# A nanobody against a bacterial PAP2 family phosphatase

This site on a bacterial PAP2 family phosphatase poses a problem of mixed chemistry. Its helices and loops present aromatic and aliphatic side chains alongside charged residues and backbone groups. A binder has to cover nonpolar surface while finding partners for any polar groups it takes away from water.

Target sequence: MLNSPELLQKLRPFSIENLEDIGDILQYALPWAALLALALQGDVRAAQNWTYAGLSTTALTHLLKLIFNFTPLGRRPNGSSYSFPSGHTSSAFMGAAFVHFQFGFPWAIAPYLLAGLTGYSRIWAKEHWVRDVIAGAALGIGMVYLFLATR

Starting nanobody: EVQLVESGGGLVQPGGSLRLSCAASGFLFFINHMSWVRQAPGKGLEWIGRIESLGNTYYNPSLESLVTISRDNSKNTLYLQMNSLRAEDTATYYCARTRGIIYPDPLYAMDYWGQGTTVTVSS

Modelled complex:
């Protein structure tokens, strides 16, 4: 155990070795960078709307995974469960859509590209189907629209 | 902490011109859209126009020939230039921060409002 190559790999610090690692970072970086910018401005109303959209996106993503795990939609390309919809993608697109609907589309171009890369990283890693990624994106965008358009 | 303070209001003769200012603080001005709205005494709110963070302007068609909206991101200041003023332009003028969502009624996009500055057009 102590002299195995596997142990040496576990001791390595944070590294970006492939596209999946980038997607793992972006799922948190996109929504939380938006919140940090709002906090630095002291924009309480926007931060509340971010919180509602983020919590709703997370809650609904997990609820749908539980529901659809009883169906063929719950089977991942790698054989694992809880496939539909993609949580990385819903989180990343929630962050990008928040920038879009709060500040305007030009500021959201780079966030949307990075959210798309997040979704692609899941397909590349065989963790999700294209359908899971599209549904996740729609969920994240839709929840942000709902809370910004109605409040 | 978000603050919008309008200034430059006052009494002006019919046919005159006036420039209103809106000093912004407590948020990143340059990434935000901004708008002007007015309210004549005893009337409802009337949208004047919007200037986007990158400088594009959109106006109420009925006012487009009379007003010009501009911004100076280095001074965190929004401007409204009004020309050929008439008695019916007497109103309280407000600046507002505007979200990126496009609504059929532009007033719904505004999430922070200033206190307003009063313009009186009279002989």
């Amino acid at each position: 155990m102590l002299n195995s190559p596997e142990l040496l790999q576990k001791l390595r610090p944070f590294s970006i070795e492939n596209l999946e690692d980038i997607g793992d970072i972006l799922q948190y970086a996109l929504p939380w960078a938006a919140l940090l910018a709002l906090a630095l401005q002291g924009d309480v109303r926007a931060a509340q709307n971010w919180t509602y959209a983020g919590l709703s996106t997370t809650a609904l993503t997990h609820l749908l995974k539980l529901i659809f795990n009883f169906t063929p939609l719950g089977r991942r390309p790698n054989g694992s469960s809880y496939s539909f919809p993609s949580g990385h993608t819903s989180s990343a697109f929630m962050g990008a859509a928040f920038v879009h609907f709060q500040f305007g589309f030009p500021w959201a171009i780079a966030p949307y590209l990075l959210a798309g890369l997040t979704g692609y990283s899941r397909i590349w890693a065989k963790e999700h189907w294209v359908r899971d990624v599209i549904a996740g994106a729609a969920l994240g965008i839709g929840m942000v629209y709902l809370f910004l358009a109605t409040r | 902490e978000v603050q919008l303070v309008e200034s430059g209001g006052g009494l002006v003769q019919p046919g005159g011109s006036l420039r209103l200012s809106c000093a912004a603080s407590g948020f990143l001005f340059f990434i935000n859209h901004m708008s002007w709205v007015r309210q004549a005494p005893g009337k409802g709110l009337e949208w004047i126009g919007r200037i986007e963070s990158l400088g594009n302007t959109y106006y109420n068609p009925s006012l487009e020939s009379l007003v010009t909206i501009s911004r100076d991101n280095s001074k965190n200041t929004l401007y409204l230039q009004m020309n050929s003023l008439r008695a019916e332009d007497t109103a309280t003028y407000y600046c507002a921060r505007t979200r990126g969502i496009i609504y059929p009624d532009p007033l719904y996009a505004m999430d922070y409002w200033g206190q307003g500055t009063t313009v009186t057009v009279s002989s």

Residues are numbered sequentially along each chain, without an antibody numbering scheme. The structures and the direction of every change in binding are computed, and none is confirmed by measurement. Each round makes one or more swaps in the parent, the best design so far.

## The target's D43 and W107 surfaces

Round 1 makes F27Y+R97V in the binder, and the design ranks far lower. In the parent, F27 of CDR1 rests on target Q41, and R97 of CDR3 forms a salt bridge with target D43. The variant cannot be placed reliably on the target. Valine cannot keep the charge pair, but that loss is not separable from the hydroxyl added at 27.

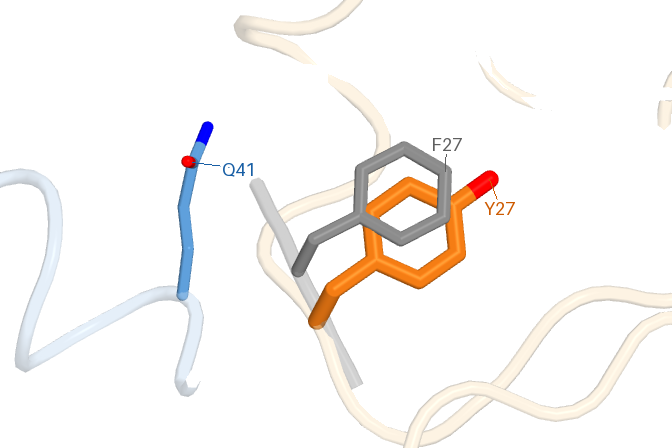
F27Y beside target Q41, with the old side chain gray, the new one orange and the target blue. Each close-up shows one of several predicted models, with close polar atoms joined by dashes; the text goes by what most predictions agree on, which may be fewer bonds.

With S53I+Y103V, round 2 also ranks far lower. The parent's S53, in CDR2, touches and hydrogen-bonds to target W107, while its Y103 bonds to the backbone of target L148 and A149 and leans on A149. Both hydroxyls disappear and no dependable pose emerges, so either swap could be responsible.

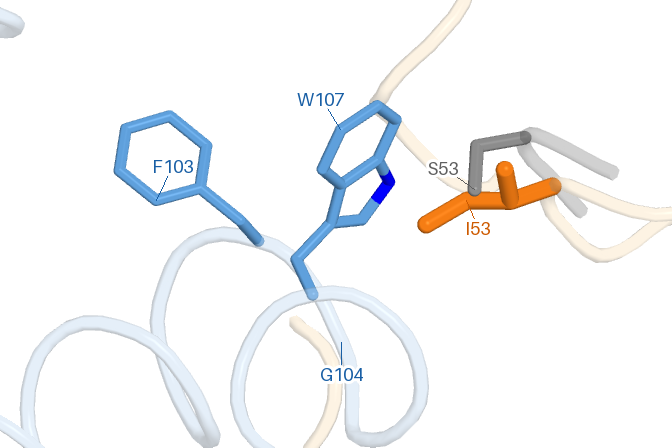
S53I with target F103, G104 and W107.

Round 3, R97Q+D111E, ranks about level with the parent and is not kept. Q97 loses the salt bridge and only grazes target D43 and Q102. Where D111 hardly reaches target R45, E111 lies against it and makes a backbone hydrogen bond, but brings its negative charge near D43. Binder Y112 also gains packing and a hydrogen bond with D43, so gains and losses may cancel.

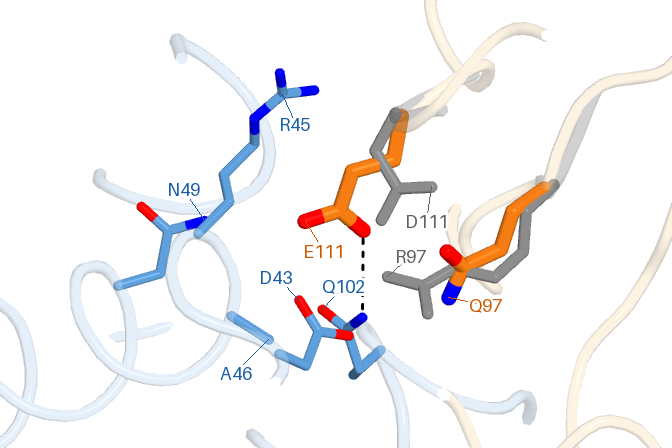
R97Q+D111E among target D43, R45 and Q102.

D111Y alone, in round 4, ranks far lower. D111 only brushes target R45 and Q102, and the variant has no trustworthy pose, so the contacts do not explain the drop. Perhaps an aromatic ring is too bulky here, or an acid near R45 is useful.

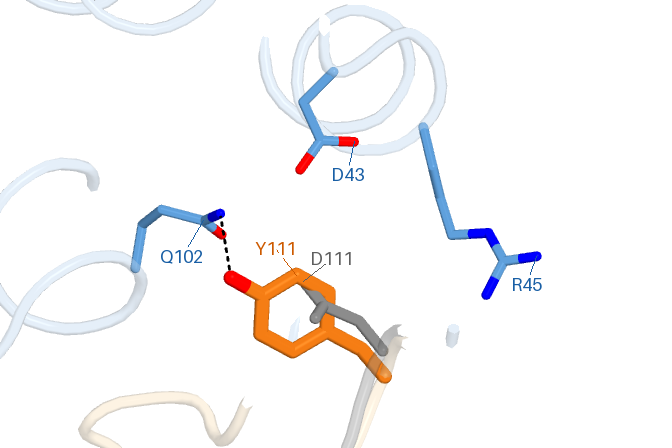
D111Y near target D43, R45 and Q102.

Round 5 tries L54G+N56D in CDR2 and ranks lower. The parent's L54 covers target P106, whereas N56 has no consistent partner. The variant's placement is uncertain, and either the lost nonpolar contact or the new charge could matter.

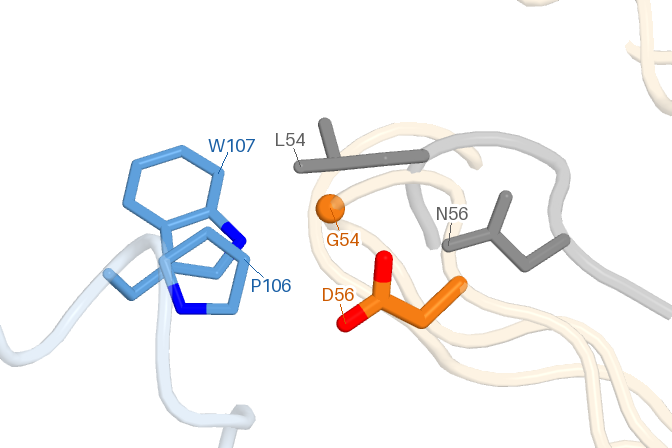
L54G+N56D with target P106 and W107.

In round 6, I31G sends the design far lower. I31 of CDR1 sits against target F103 and W107, with a backbone hydrogen bond to W107. With glycine the complex is poorly defined, which suggests that these rings need a hydrophobic side chain against them, though added loop flexibility may contribute.

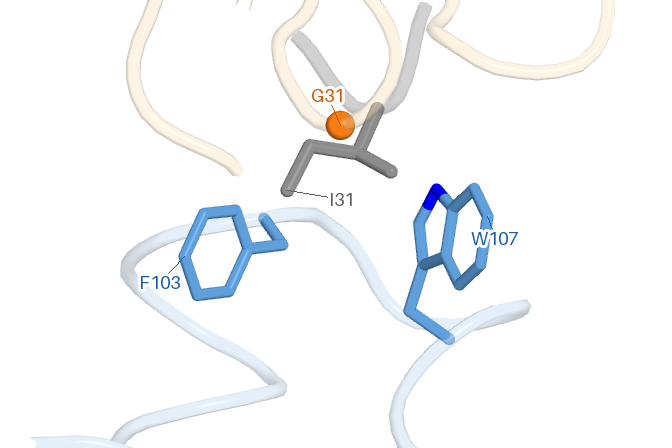
I31G beside target F103 and W107.

Round 7 takes L54G by itself, and it ranks lower. Again there is no reliable pose. Removing the leucine is therefore costly even without N56D, probably because target P106 loses its cover.

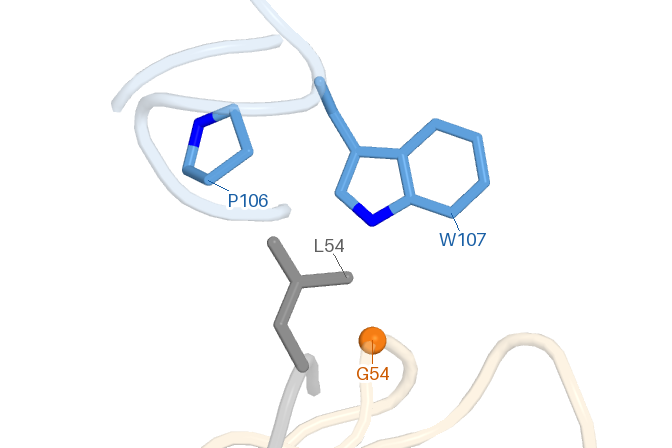
L54G next to target P106 and W107.

## Around target F101 and Q102

The pair I101N+D111L ranks far lower in round 8. The parent's I101 lies on target F101 and L148, and its backbone hydrogen-bonds to that of F101. The swaps put an amide at this nonpolar spot and remove the acid near target R45. The variant has no clear pose, and the two effects cannot be told apart.

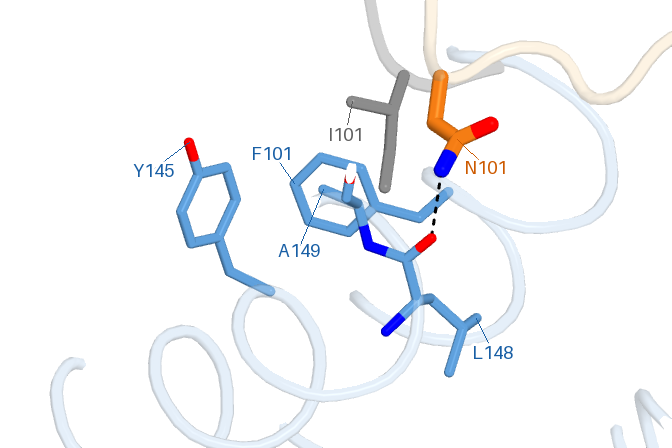
I101N with target F101, Y145, L148 and A149.

Round 9 changes only that isoleucine, as I101Q, and also ranks far lower. The binder again lacks a dependable placement. Glutamine has the same backbone groups, so the likely trouble is a polar side chain facing target F101 and L148.

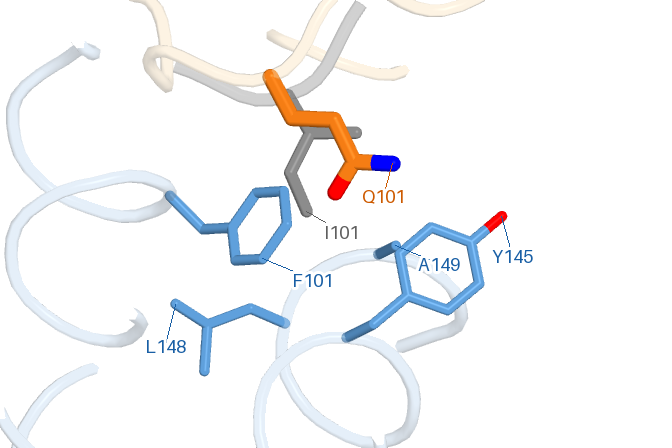
I101Q with target F101, Y145, L148 and A149.

In round 10, H33M+T98L ranks higher and becomes the parent. M33 skims target F103 and G104 just as H33 does, and L98 comes faintly within reach of target Q102, where T98 has no steady contact. Binder Y103 even loses its hydrogen bond to target L148 and its packing on A149. These contacts do not account for the gain. One or both nonpolar residues may help support the binder's loops.

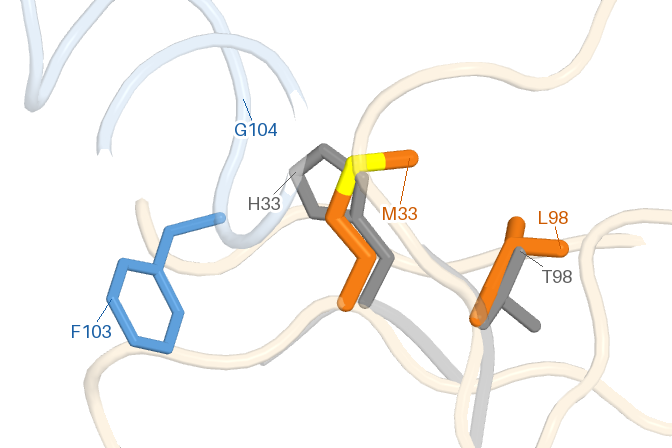
H33M+T98L with target F103 and G104.

## The edges of the site

Round 11 introduces S53E+Y112D, which ranks lower than the new parent. E53 keeps the serine's hydrogen bond and packing with target W107. D112 trades the tyrosine's packing on target R45 for a salt bridge, and binder D111 pairs with R45 too, but I101 loses contact with target Y145. The new charge pairs apparently do not repay the lost packing or the cost of an acid against W107.

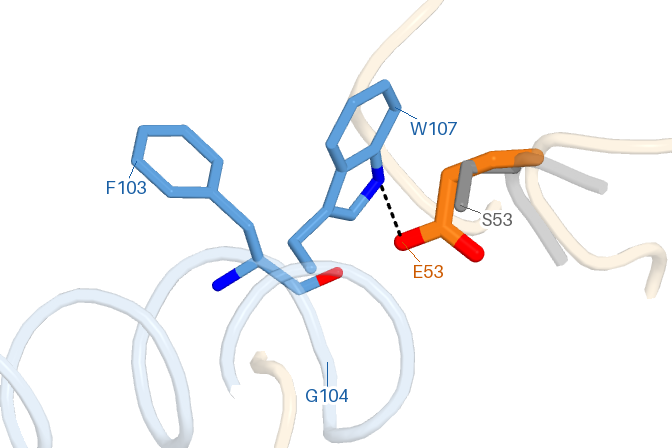
S53E beside target F103, G104 and W107.

L28R, in round 12, ranks lower. The parent's L28 rests on target Q41. Arginine instead lies against target L40 and hydrogen-bonds to its backbone, with the binder in a different pose. The new bond seems to come at the expense of the overall fit.

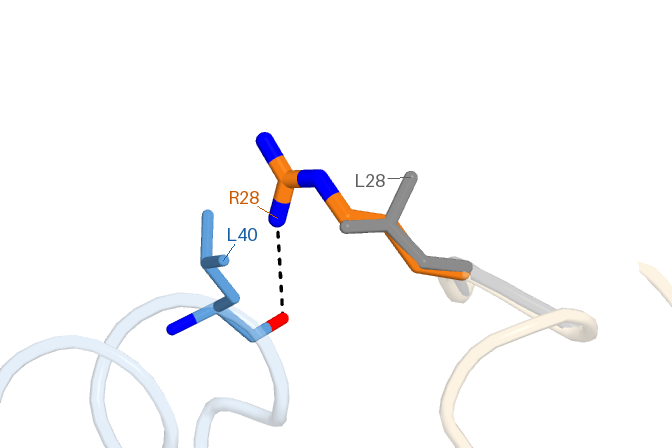
L28R near target L40, with the old binder laid onto the new pose.

Round 13 combines a reversion with a new swap, M33H+P104R, and ranks lower. Residue 33 stays in marginal contact. Unlike the proline, R104 engages the target, touching A149 and bonding to the backbone of A149 and R151. The pose shifts: binder N32 bonds to target Q41 and binder R99 pairs with target D43, but CDR1 loses the L28 packing on Q41, the I31 bond to W107 and the N32 packing on F103. That disruption may outweigh the gains, though neither swap is isolated.

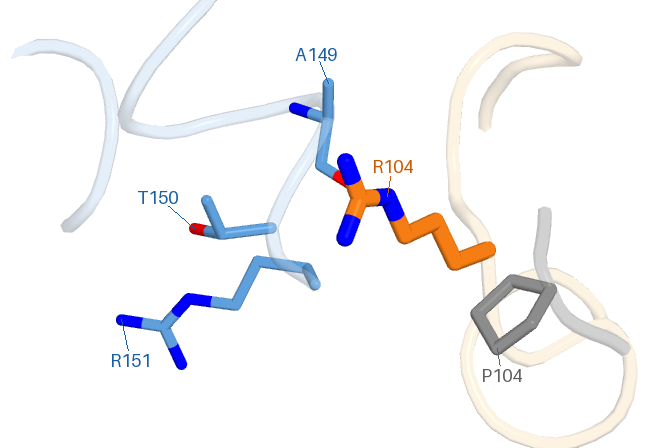
P104R with target A149, T150 and R151, the old binder overlaid on the new pose.

## CDR3 between target F101 and A149

The conservative I101V of round 14 ranks lower. In this parent, I101 spans target F101, Y145, L148 and A149, whereas valine scarcely reaches F101. The backbone bonds from binder 101 to target F101 and from binder G100 to target Q102 are lost too. Size appears to matter here as well as hydrophobicity.

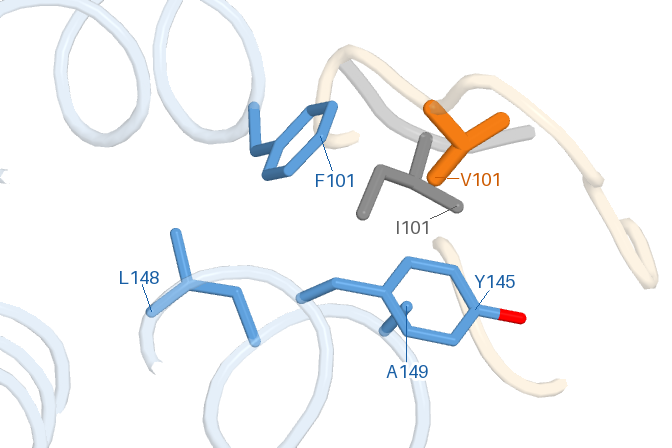
I101V among target F101, Y145, L148 and A149.

Round 15, G100R, ranks far lower. G100 pairs its backbone with that of target F101 and Q102. Arginine gives this up to lie on target Q102 and L148 and bond to the backbone of L148 and R151. The binder shifts, and despite some new contacts, its L28, F30 and I31 lose packing on target Q41, W107 and F103, respectively. The close backbone approach probably leaves no room for a large side chain.

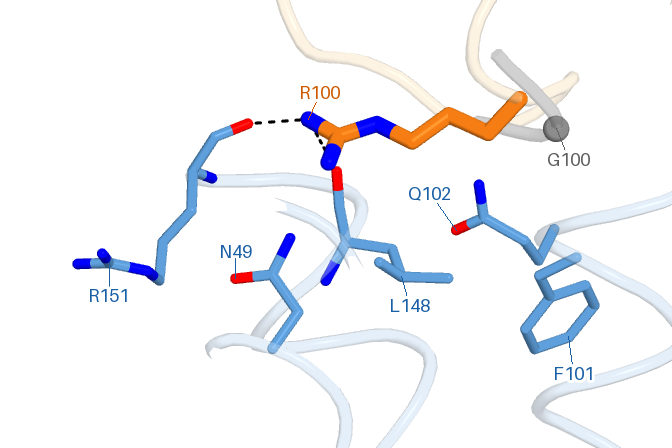
G100R with target F101, Q102, L148 and R151, the old binder superimposed on the new pose.

With R99K, round 16 ranks higher, and the swap is carried forward. Lysine hydrogen-bonds to the backbone of target L148 and R151 just as arginine does, while binder I101 loses its contact with A149. The contacts offer no clear reason for the gain, although a smaller cationic group may fit more easily at this helix end.

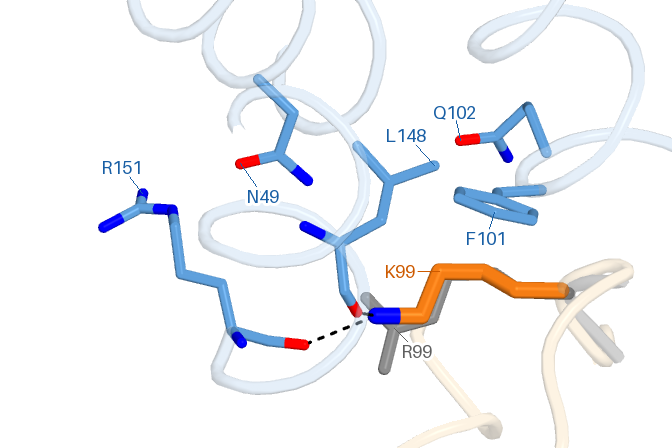
R99K with target F101, Q102, L148 and R151.

Round 17 adds Y103L, which ranks higher and is kept. The parent's tyrosine only grazes target A149, while leucine settles against it. Binder I101 regains A149, and binder Y112 gains a hydrogen bond to target D43. A compact aliphatic side chain seems to suit the small nonpolar surface of alanine.

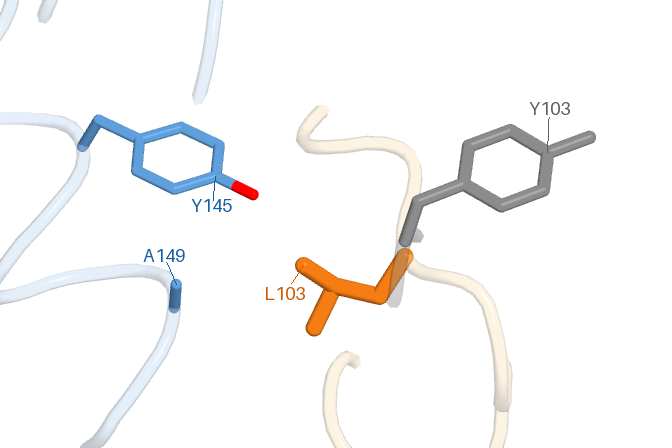
Y103L beside target Y145 and A149.

## The whole interface

The best design carries H33M+T98L+R99K+Y103L. It ranks far higher than the start, and its interface is predicted with moderate confidence.

Final nanobody: EVQLVESGGGLVQPGGSLRLSCAASGFLFFINMMSWVRQAPGKGLEWIGRIESLGNTYYNPSLESLVTISRDNSKNTLYLQMNSLRAEDTATYYCARLKGIILPDPLYAMDYWGQGTTVTVSS

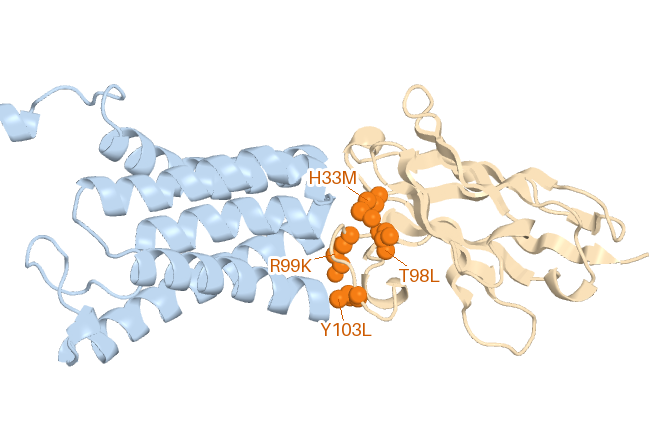
The final complex, with the target pale blue, the binder pale orange and the side chains that differ from the start as orange spheres.

The predictions favor a CDR3 that pairs its backbone with target F101 and Q102, using glycine at binder position 100 and isoleucine at 101 to cover target F101, Y145, L148 and A149. They prefer lysine to arginine at 99 and leucine to tyrosine at 103. Binder M33 and L98 are favored as a pair, with their separate contributions unknown.

On the neighboring surface, the models favor hydrophobic side chains at binder 31 and 54, against target F103, W107 and P106. The best design also retains F27, S53 and the R97 salt bridge to target D43, though none is tested alone, and R97 can be replaced without evident cost when D111E accompanies it.

The predictions argue against a polar or shorter residue at 101, arginine at 100 or 28, glycine at 31 or 54, and tyrosine at 111. They also disfavor new salt bridges and hydrogen bonds that come with a displaced binder or lost nonpolar packing.